# Side-chain requirements of a nanobody against a DUF2922 protein

The target is a DUF2922 domain-containing protein from Sporolactobacillus.

Target sequence: MKRLNLVFLNQQGKSVTLTLNDPVEPADPAAIKAAMAEIVTQNVFISTGGELTQAKSARISENITTPISIA

Starting nanobody, numbered sequentially along the chain: QVQLQESGGGLVQPGGSLTLSCAASGYTDSIAVMGWFRQAPGKENEGVAAIYIKYGAITYADSVKGRFTISRDNAKDTVYLRMNSLKPEDTAIYYCASHDRNSKRRGTYDYWGQGTQVTVSS

Folding the sequences together gives this model.
């Protein structure tokens, strides 16, 4: 399962990550940047370090598990 | 203009699971973010998980990552918190909260539910 990780900074300089499952591919950097800007504008999250201040980075990640049979 | 009602709290043993629900009613089209908070006795209110409705973007407090899952039923304006591997430290009143996209207040939630008690104890 692929996840799009949107990384922001808060007022204390700590990273806050929002995750979307099954992102649209291929990635559209302009659309991702626009979405992150909108999220900063709404600026309401569970961060204990204050409001989100800026978008920092975005990345797609995927966990791959390969079972090894021992039967 | 938005009402939030939590349900699903209760008593559970350590290692157990619960799923909390938060049903939103009223002018729910304006909701931009829904989140779960908790307050244990003698402690400050703590953010647990939140979902940004338009994009489905999700975040968790570090203390619950890997154990709790927030999800949303788009058709029912309902947000869930599935809590697995529960610990005594998770004991708290859990609150659902929402933020309207048109709110003048930034960085805060506009509407709060009444809370549902979760107790993790032998």
């Amino acid at each position: 399962m692929k996840r799009l990780n949107l990384v922001f900074l808060n007022q204390q300089g700590k990273s806050v990550t929002l995750t979307l499952n099954d992102p649209v591919e291929p990635a559209d950097p302009a659309a991702i940047k626009a979405a992150m800007a909108e999220i900063v504008t709404q600026n309401v999250f569970i961060s204990t370090g204050g409001e989100l201040t800026q978008a920092k980075s975005a990345r797609i990640s995927e966990n791959i598990t390969t079972p090894i049979s021992i039967a | 203009q938005v009402q939030l009602q939590e349900s699903g709290g209760g008593l559970v043993q350590p290692g157990g699971s619960l799923t909390l629900s938060c049903a939103a009613s009223g002018y729910t089209d304006s909701i931009a973010v829904m989140g779960w908070f908790r307050q244990a006795p003698g402690k400050e209110n703590e953010g647990v998980a939140a979902i940004y409705i338009k994009y489905g973007a999700i975040t968790y407090a570090d203390s619950v990552k890997g154990r709790f899952t927030i999800s949303r039923d788009n058709a029912k304006d309902t947000v869930y918190l599935r809590m697995n591997s529960l610990k005594p430290e998770d004991t708290a009143i859990y609150y659902c909260a929402s933020h309207d996209r048109n709110s003048k207040r930034r960085g805060t939630y506009d509407y709060w539910g009444q809370g549902t008690q979760v107790t993790v104890s032998s």

All structures and binding effects described here are model predictions, and experiments might show otherwise.

## CDR2 and CDR3 at the target's strand and loop

The substitution Thr59Tyr, in the binder's CDR2, gives a predicted gain over the starting design. Thr59 hydrogen-bonds to the backbone of target Thr17 and lies against Leu18 and Ile46. Tyrosine gives up that bond but also reaches target Val16 and Phe45, suggesting that a ring bridging the nonpolar strand and loop is worth more than the polar contact. This variant becomes the baseline.

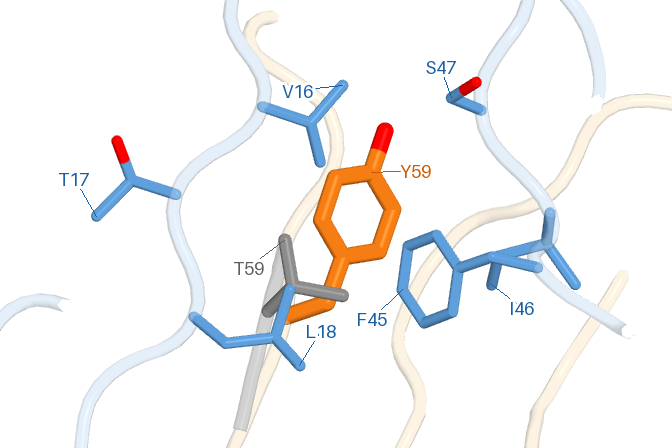
Thr59Tyr, with the old side chain in gray, the new one in orange and target residues, including Val16, Leu18, Phe45 and Ile46, in blue. These views use one predicted model apiece and draw its polar contacts as dashes; the text goes by what most predictions agree on, which may be fewer bonds.

With Asn102Tyr in CDR3, predicted binding is essentially unchanged. Either side chain only grazes target Gln42, so the larger ring appears to find no useful surface. Binder Ala50 loses contact with target Phe45 at no evident cost, and the baseline keeps Asn102.

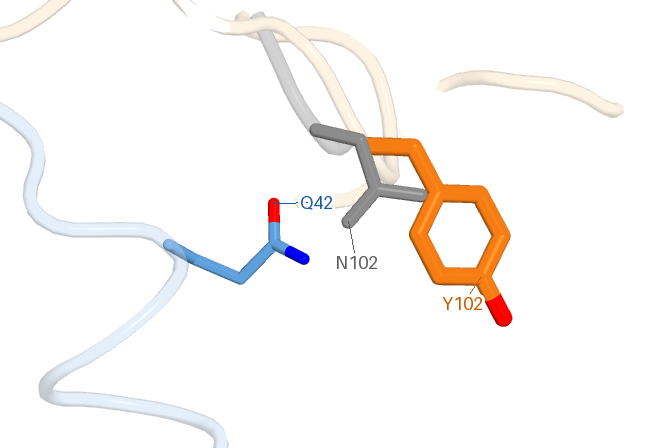
Asn102Tyr beside target Gln42.

Ala32Ser + Tyr59Gln + Asp100Leu + Arg106Tyr, spanning all three CDRs, ranks worse. Binder Ser32 gains a hydrogen bond to target Gln42, and Gln59 to the backbone of Ile46, while Leu100 finds no stable partner. However, position 59 no longer reaches target Val16, and the salt bridge from Arg106 to target Glu51 disappears. The new bonds apparently fail to compensate, although no single substitution can be blamed.

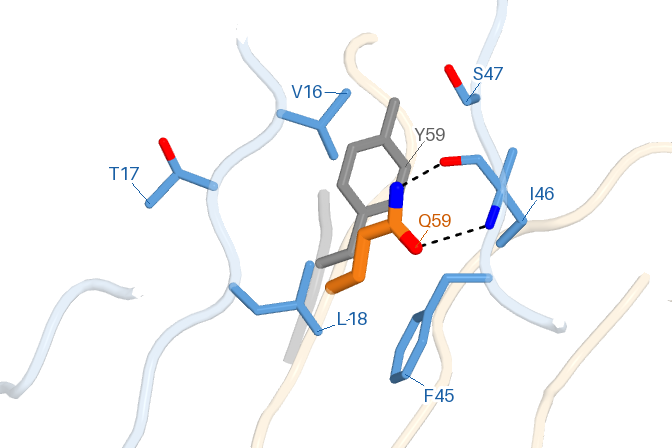
Tyr59Gln among target Val16, Leu18, Phe45 and Ile46.

Tyr59Leu + Asn102Gly is predicted to be deleterious. Leucine retains target Val16, Leu18 and Phe45 but misses Ile46, which also loses contact with binder Phe37 and Tyr109. Glycine removes only a marginal contact with target Gln42. Nonpolar character alone may be insufficient at position 59, though added CDR3 flexibility could also contribute.

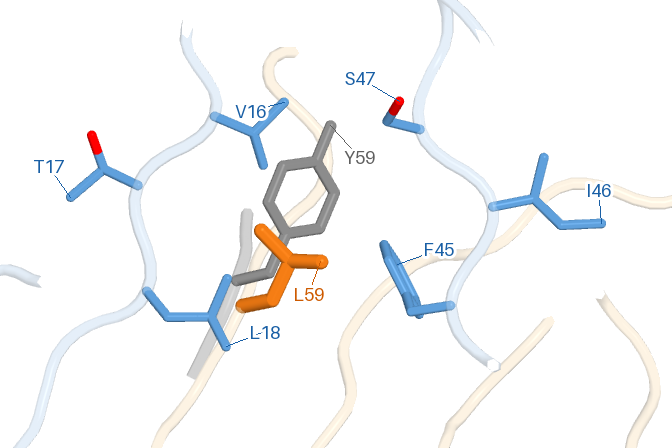
Tyr59Leu with target Val16, Leu18, Phe45 and Ile46.

Tyr52Ile, in CDR2, ranks better and enters the baseline. The tyrosine touches target Leu18, Ile39, Gln42 and Phe45, whereas isoleucine keeps only Leu18, so its own contacts do not explain the gain. Binder His99, however, acquires hydrogen bonds to the backbone of target Gln42 and Asn43. Removing the bulky ring may let the target loop settle against CDR3.

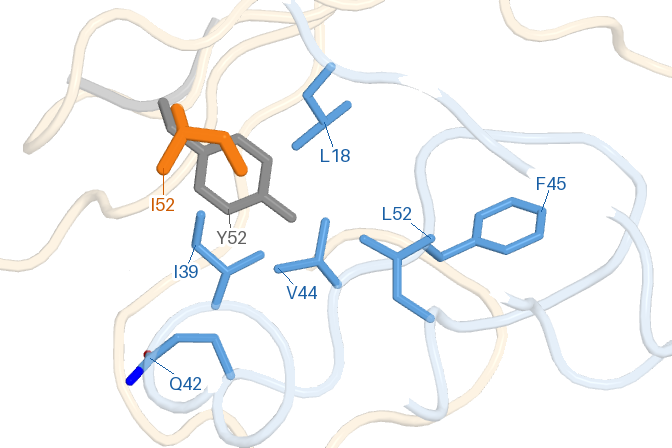
Tyr52Ile near target Leu18, Ile39, Gln42, Val44 and Phe45.

Asn102Arg + Gly107Ala, both in CDR3, brings a predicted loss. In the current baseline, these positions form backbone hydrogen bonds with target Gln42 and Glu51, respectively. Arg102 has no lasting contact, and Ala107 exchanges its bond for packing against target Phe45 and Glu51. The bond from binder Ser103 to target Asn43 also goes, consistent with a disturbed CDR3 conformation.

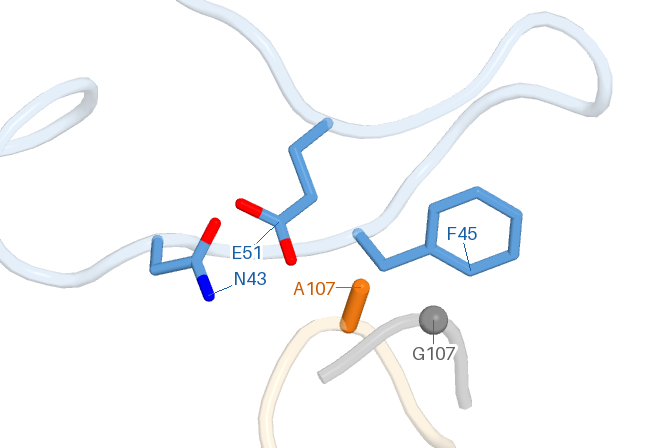
Gly107Ala beside target Asn43, Phe45 and Glu51.

Tyr59Lys sharply reduces predicted binding. The baseline tyrosine rests on target Val16, Leu18 and Ile46; lysine touches Val16 and Phe45, and binder Ile52 also parts from target Leu18. A flexible, charged side chain is probably a poor replacement for a ring on this nonpolar surface.

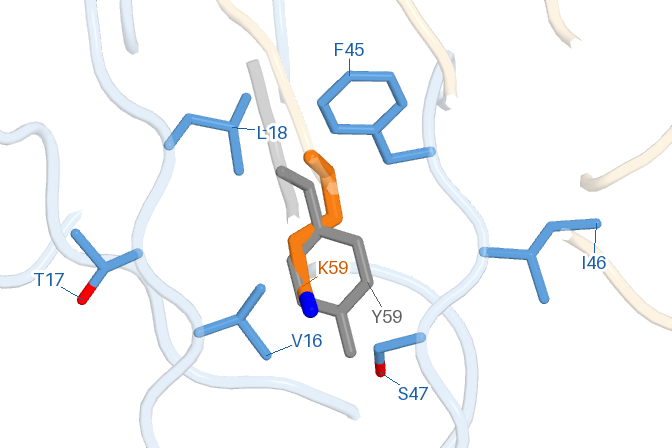
Tyr59Lys against target Val16, Leu18, Phe45 and Ile46.

## Around the target loop from Asn43 to Glu51

His99Arg, in CDR3, ranks worse than the baseline. Histidine hydrogen-bonds to the backbone of target Gln42 and Asn43, but arginine retains only the bond to Gln42. Binder Ser103 loses its bond to Asn43 as well, suggesting that the longer side chain fits these surroundings less well.

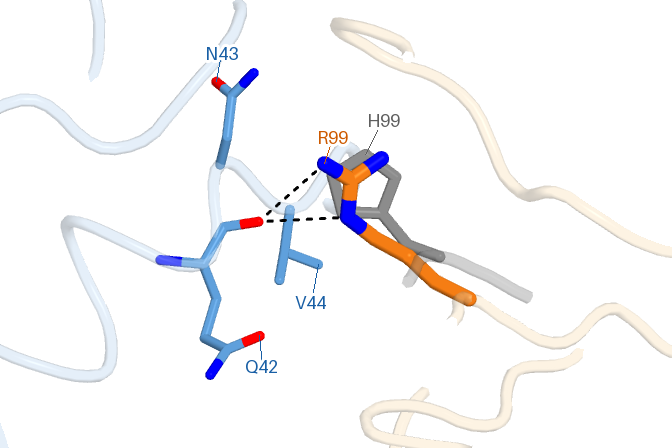
His99Arg next to target Gln42, Asn43 and Val44.

Further along CDR3, Tyr109Arg is predicted to be deleterious. Tyrosine lies against target Phe45 and hydrogen-bonds to its backbone, while arginine merely touches Ile46. The bonds from binder His99 and Ser103 to the target are also lost, so the ring may help position the wider loop.

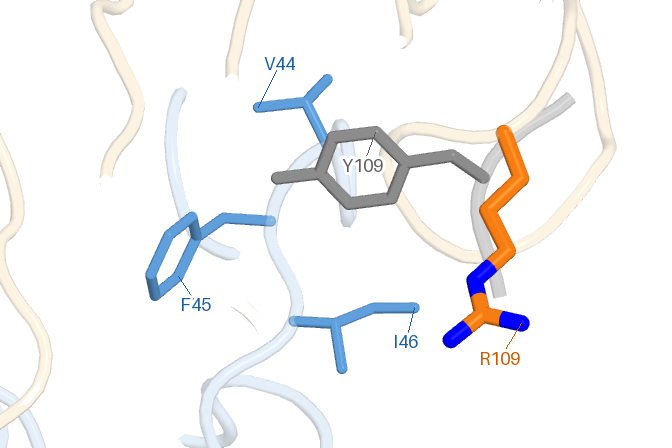
Tyr109Arg with target Val44, Phe45 and Ile46.

Ala50Tyr + Tyr59Ile + Asn102Tyr + Arg106Tyr, across CDR2 and CDR3, produces a large predicted loss. The binder cannot be placed reliably on the target, so its new contacts are unknown. In the baseline, Ala50 and Tyr59 both meet target Ile46, Asn102 bonds to target Gln42, and Arg106 pairs with target Glu51. Crowding at position 50 and removal of the ring at 59 or the charge at 106 are all plausible causes.

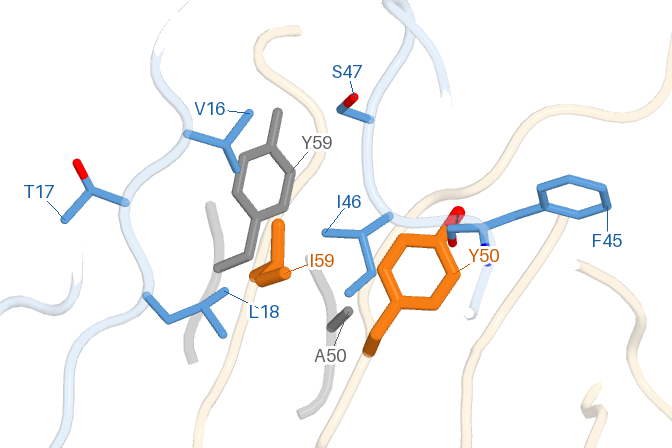
Tyr59Ile and Ala50Tyr with target Val16, Leu18, Phe45 and Ile46.

Val33Ser + His99Arg, pairing CDR1 with CDR3, improves predicted binding, and both substitutions are carried forward. Position 33 switches from packing against target Val44 to hydrogen-bonding with its backbone. Arg99 bonds to the backbone of target Asn43 and lies along Val44 and Ile46, while binder framework Gly47 gains a backbone bond to target Thr48. Since His99Arg alone ranks worse on the same baseline, Ser33 makes the difference, either through its own bond or perhaps by making room for arginine.

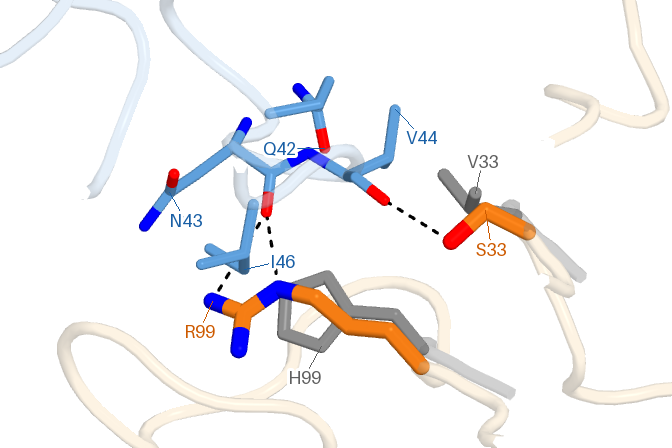
His99Arg and Val33Ser around target Gln42, Asn43, Val44 and Ile46.

Ala32Ile + Ile52Tyr + Ile58Thr + Thr108Gly, involving every CDR, ranks far worse. Tyr52 gains a hydrogen bond to target Glu38 but leaves Phe45, and Thr58 adds a bond to the backbone of target Thr19. Position 32 shifts from target Val44 to Gln42, while 108 remains peripheral. Binder Ser33 and Gly47 lose their bonds and Arg99 separates from target Ile46, so added bulk may be displacing the target loop.

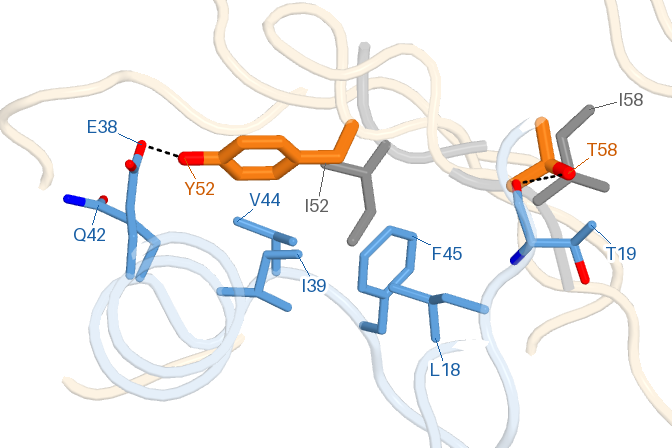
Ile52Tyr and Ile58Thr with target Thr19, Glu38, Ile39, Gln42, Val44 and Phe45.

Tyr59Lys + Tyr109Arg is predicted to be strongly deleterious. Arg109 loses the tyrosine's packing and backbone hydrogen bond at target Ile46. Lys59 still touches target Val16, Leu18 and Phe45, as tyrosine does, but keeping the same neighbours need not preserve a favorable interaction: burying a charge among them is likely to be costly.

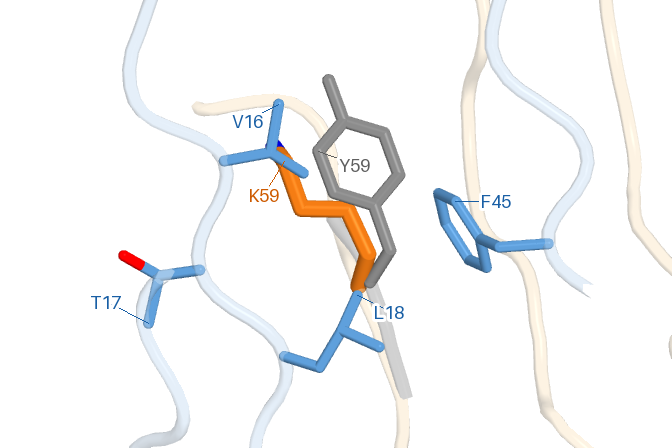
Tyr59Lys beside target Val16, Thr17, Leu18 and Phe45.

With Gly107Ser + Tyr109Ala, predicted binding is reduced. Neither new CDR3 residue engages the target consistently, so the backbone bond to target Glu51 and the tyrosine's hold on Ile46 are lost. This agrees with the earlier substitutions at both positions, although the two effects cannot be separated.

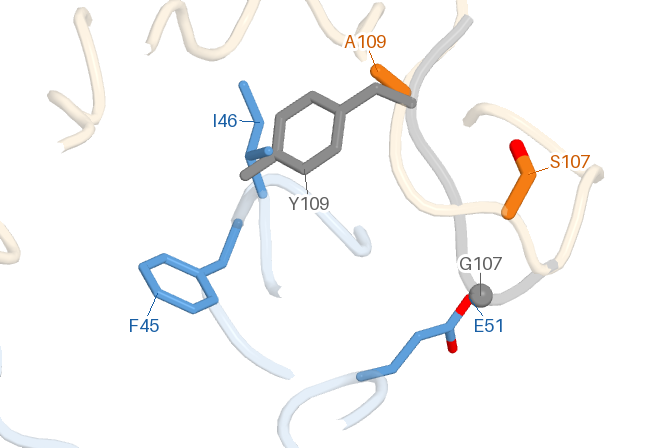
Tyr109Ala and Gly107Ser near target Phe45, Ile46 and Glu51.

## The target's strand face around Leu18

Asp29Tyr + Ser30Arg + Ala57Leu + Arg101Lys is predicted to be beneficial, and the whole set joins the baseline. Positions 29 and 30 in CDR1 and 101 in CDR3 have no persistent target contact before or after. In CDR2, Ala57 touches target Leu18 and Leu20, and leucine extends this to Leu6 and Thr19. Fuller coverage of the nonpolar strand face is the likeliest explanation, though Ala57Leu is not tested alone.

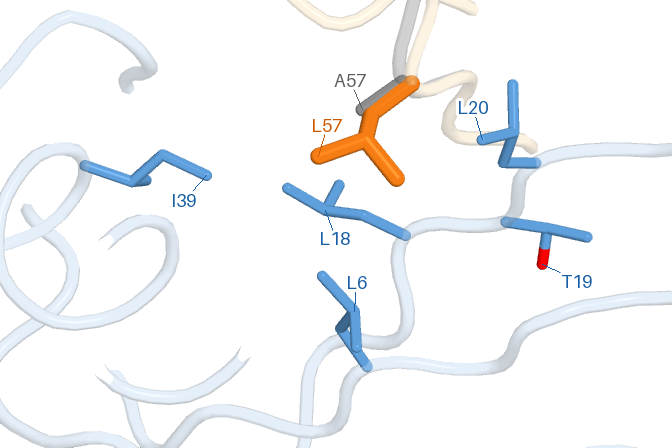
Ala57Leu among target Leu6, Leu18, Thr19, Leu20 and Ile39.

Arg30Ser + Tyr59Thr, which restores two starting residues, ranks far worse. No dependable model of the complex emerges. Binder Arg30 has no regular partner in the baseline, whereas Tyr59 covers target Val16, Leu18 and Phe45, making removal of the ring the more probable cause.

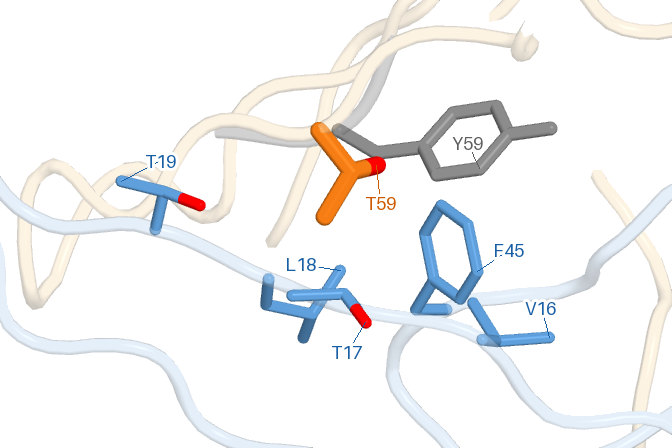
Tyr59Thr, laid onto the earlier design's pose, with target Val16, Leu18 and Phe45.

Ser33Met + Leu57Ser gives a large predicted loss. Methionine touches target Val44 and Ile46 but gives up the serine's hydrogen bond to the backbone. Ser57 keeps only target Leu18, releasing Leu6, Thr19 and Leu20. Either mismatch could matter: a bulky nonpolar group replaces a hydrogen-bond donor, and a small polar group faces a leucine-rich patch.

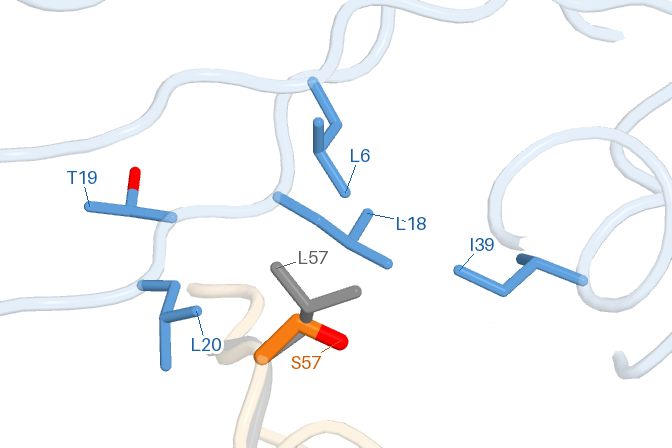
Leu57Ser with target Leu6, Leu18, Thr19, Leu20 and Ile39.

## The interface as a whole

The best design carries Asp29Tyr + Ser30Arg + Val33Ser + Tyr52Ile + Ala57Leu + Thr59Tyr + His99Arg + Arg101Lys. It ranks far better than the starting nanobody, and its interface is predicted with confidence.

Final sequence: QVQLQESGGGLVQPGGSLTLSCAASGYTYRIASMGWFRQAPGKENEGVAAIIIKYGLIYYADSVKGRFTISRDNAKDTVYLRMNSLKPEDTAIYYCASRDKNSKRRGTYDYWGQGTQVTVSS

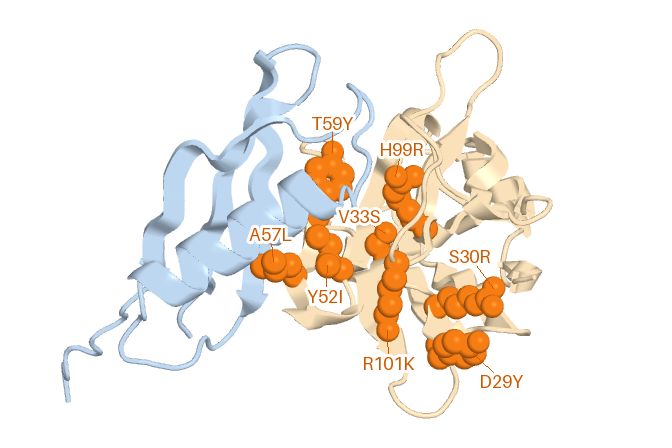
The final complex, with the target in pale blue, the binder in pale orange and side chains that differ from the start as orange spheres.

The predictions favor a CDR2 that covers the target's nonpolar surface with side chains of the appropriate size. The best-supported preference is tyrosine at binder position 59, over target Val16, Leu18 and Phe45. At 52, against target Ile39, Val44 and Phe45, isoleucine is preferred to the larger tyrosine, and leucine at 57 probably suits target Leu6, Leu18 and Leu20. Around these, binder Ile58 pairs backbone to backbone with target Thr19. Binder Lys54 and Tyr55 engage Glu38 on the target helix, although neither is varied.

Along the target loop, the predictions favor backbone hydrogen bonding combined with packing. A small, polar Ser33 together with Arg99 engages target Asn43, Val44 and Ile46, and the aromatic Tyr109 holds Ile46. Binder Arg106 and Gly107 supply a salt bridge and a backbone bond to target Glu51; both appear worth keeping, though they are altered only in combinations.

The predictions disfavor positive charge in place of the tyrosines at 59 and 109, and Arg99 while position 33 remains valine. Combined variants also caution against smaller residues at 59, added bulk at 32, 33 or 50, and new hydrogen bonds obtained at the expense of established packing.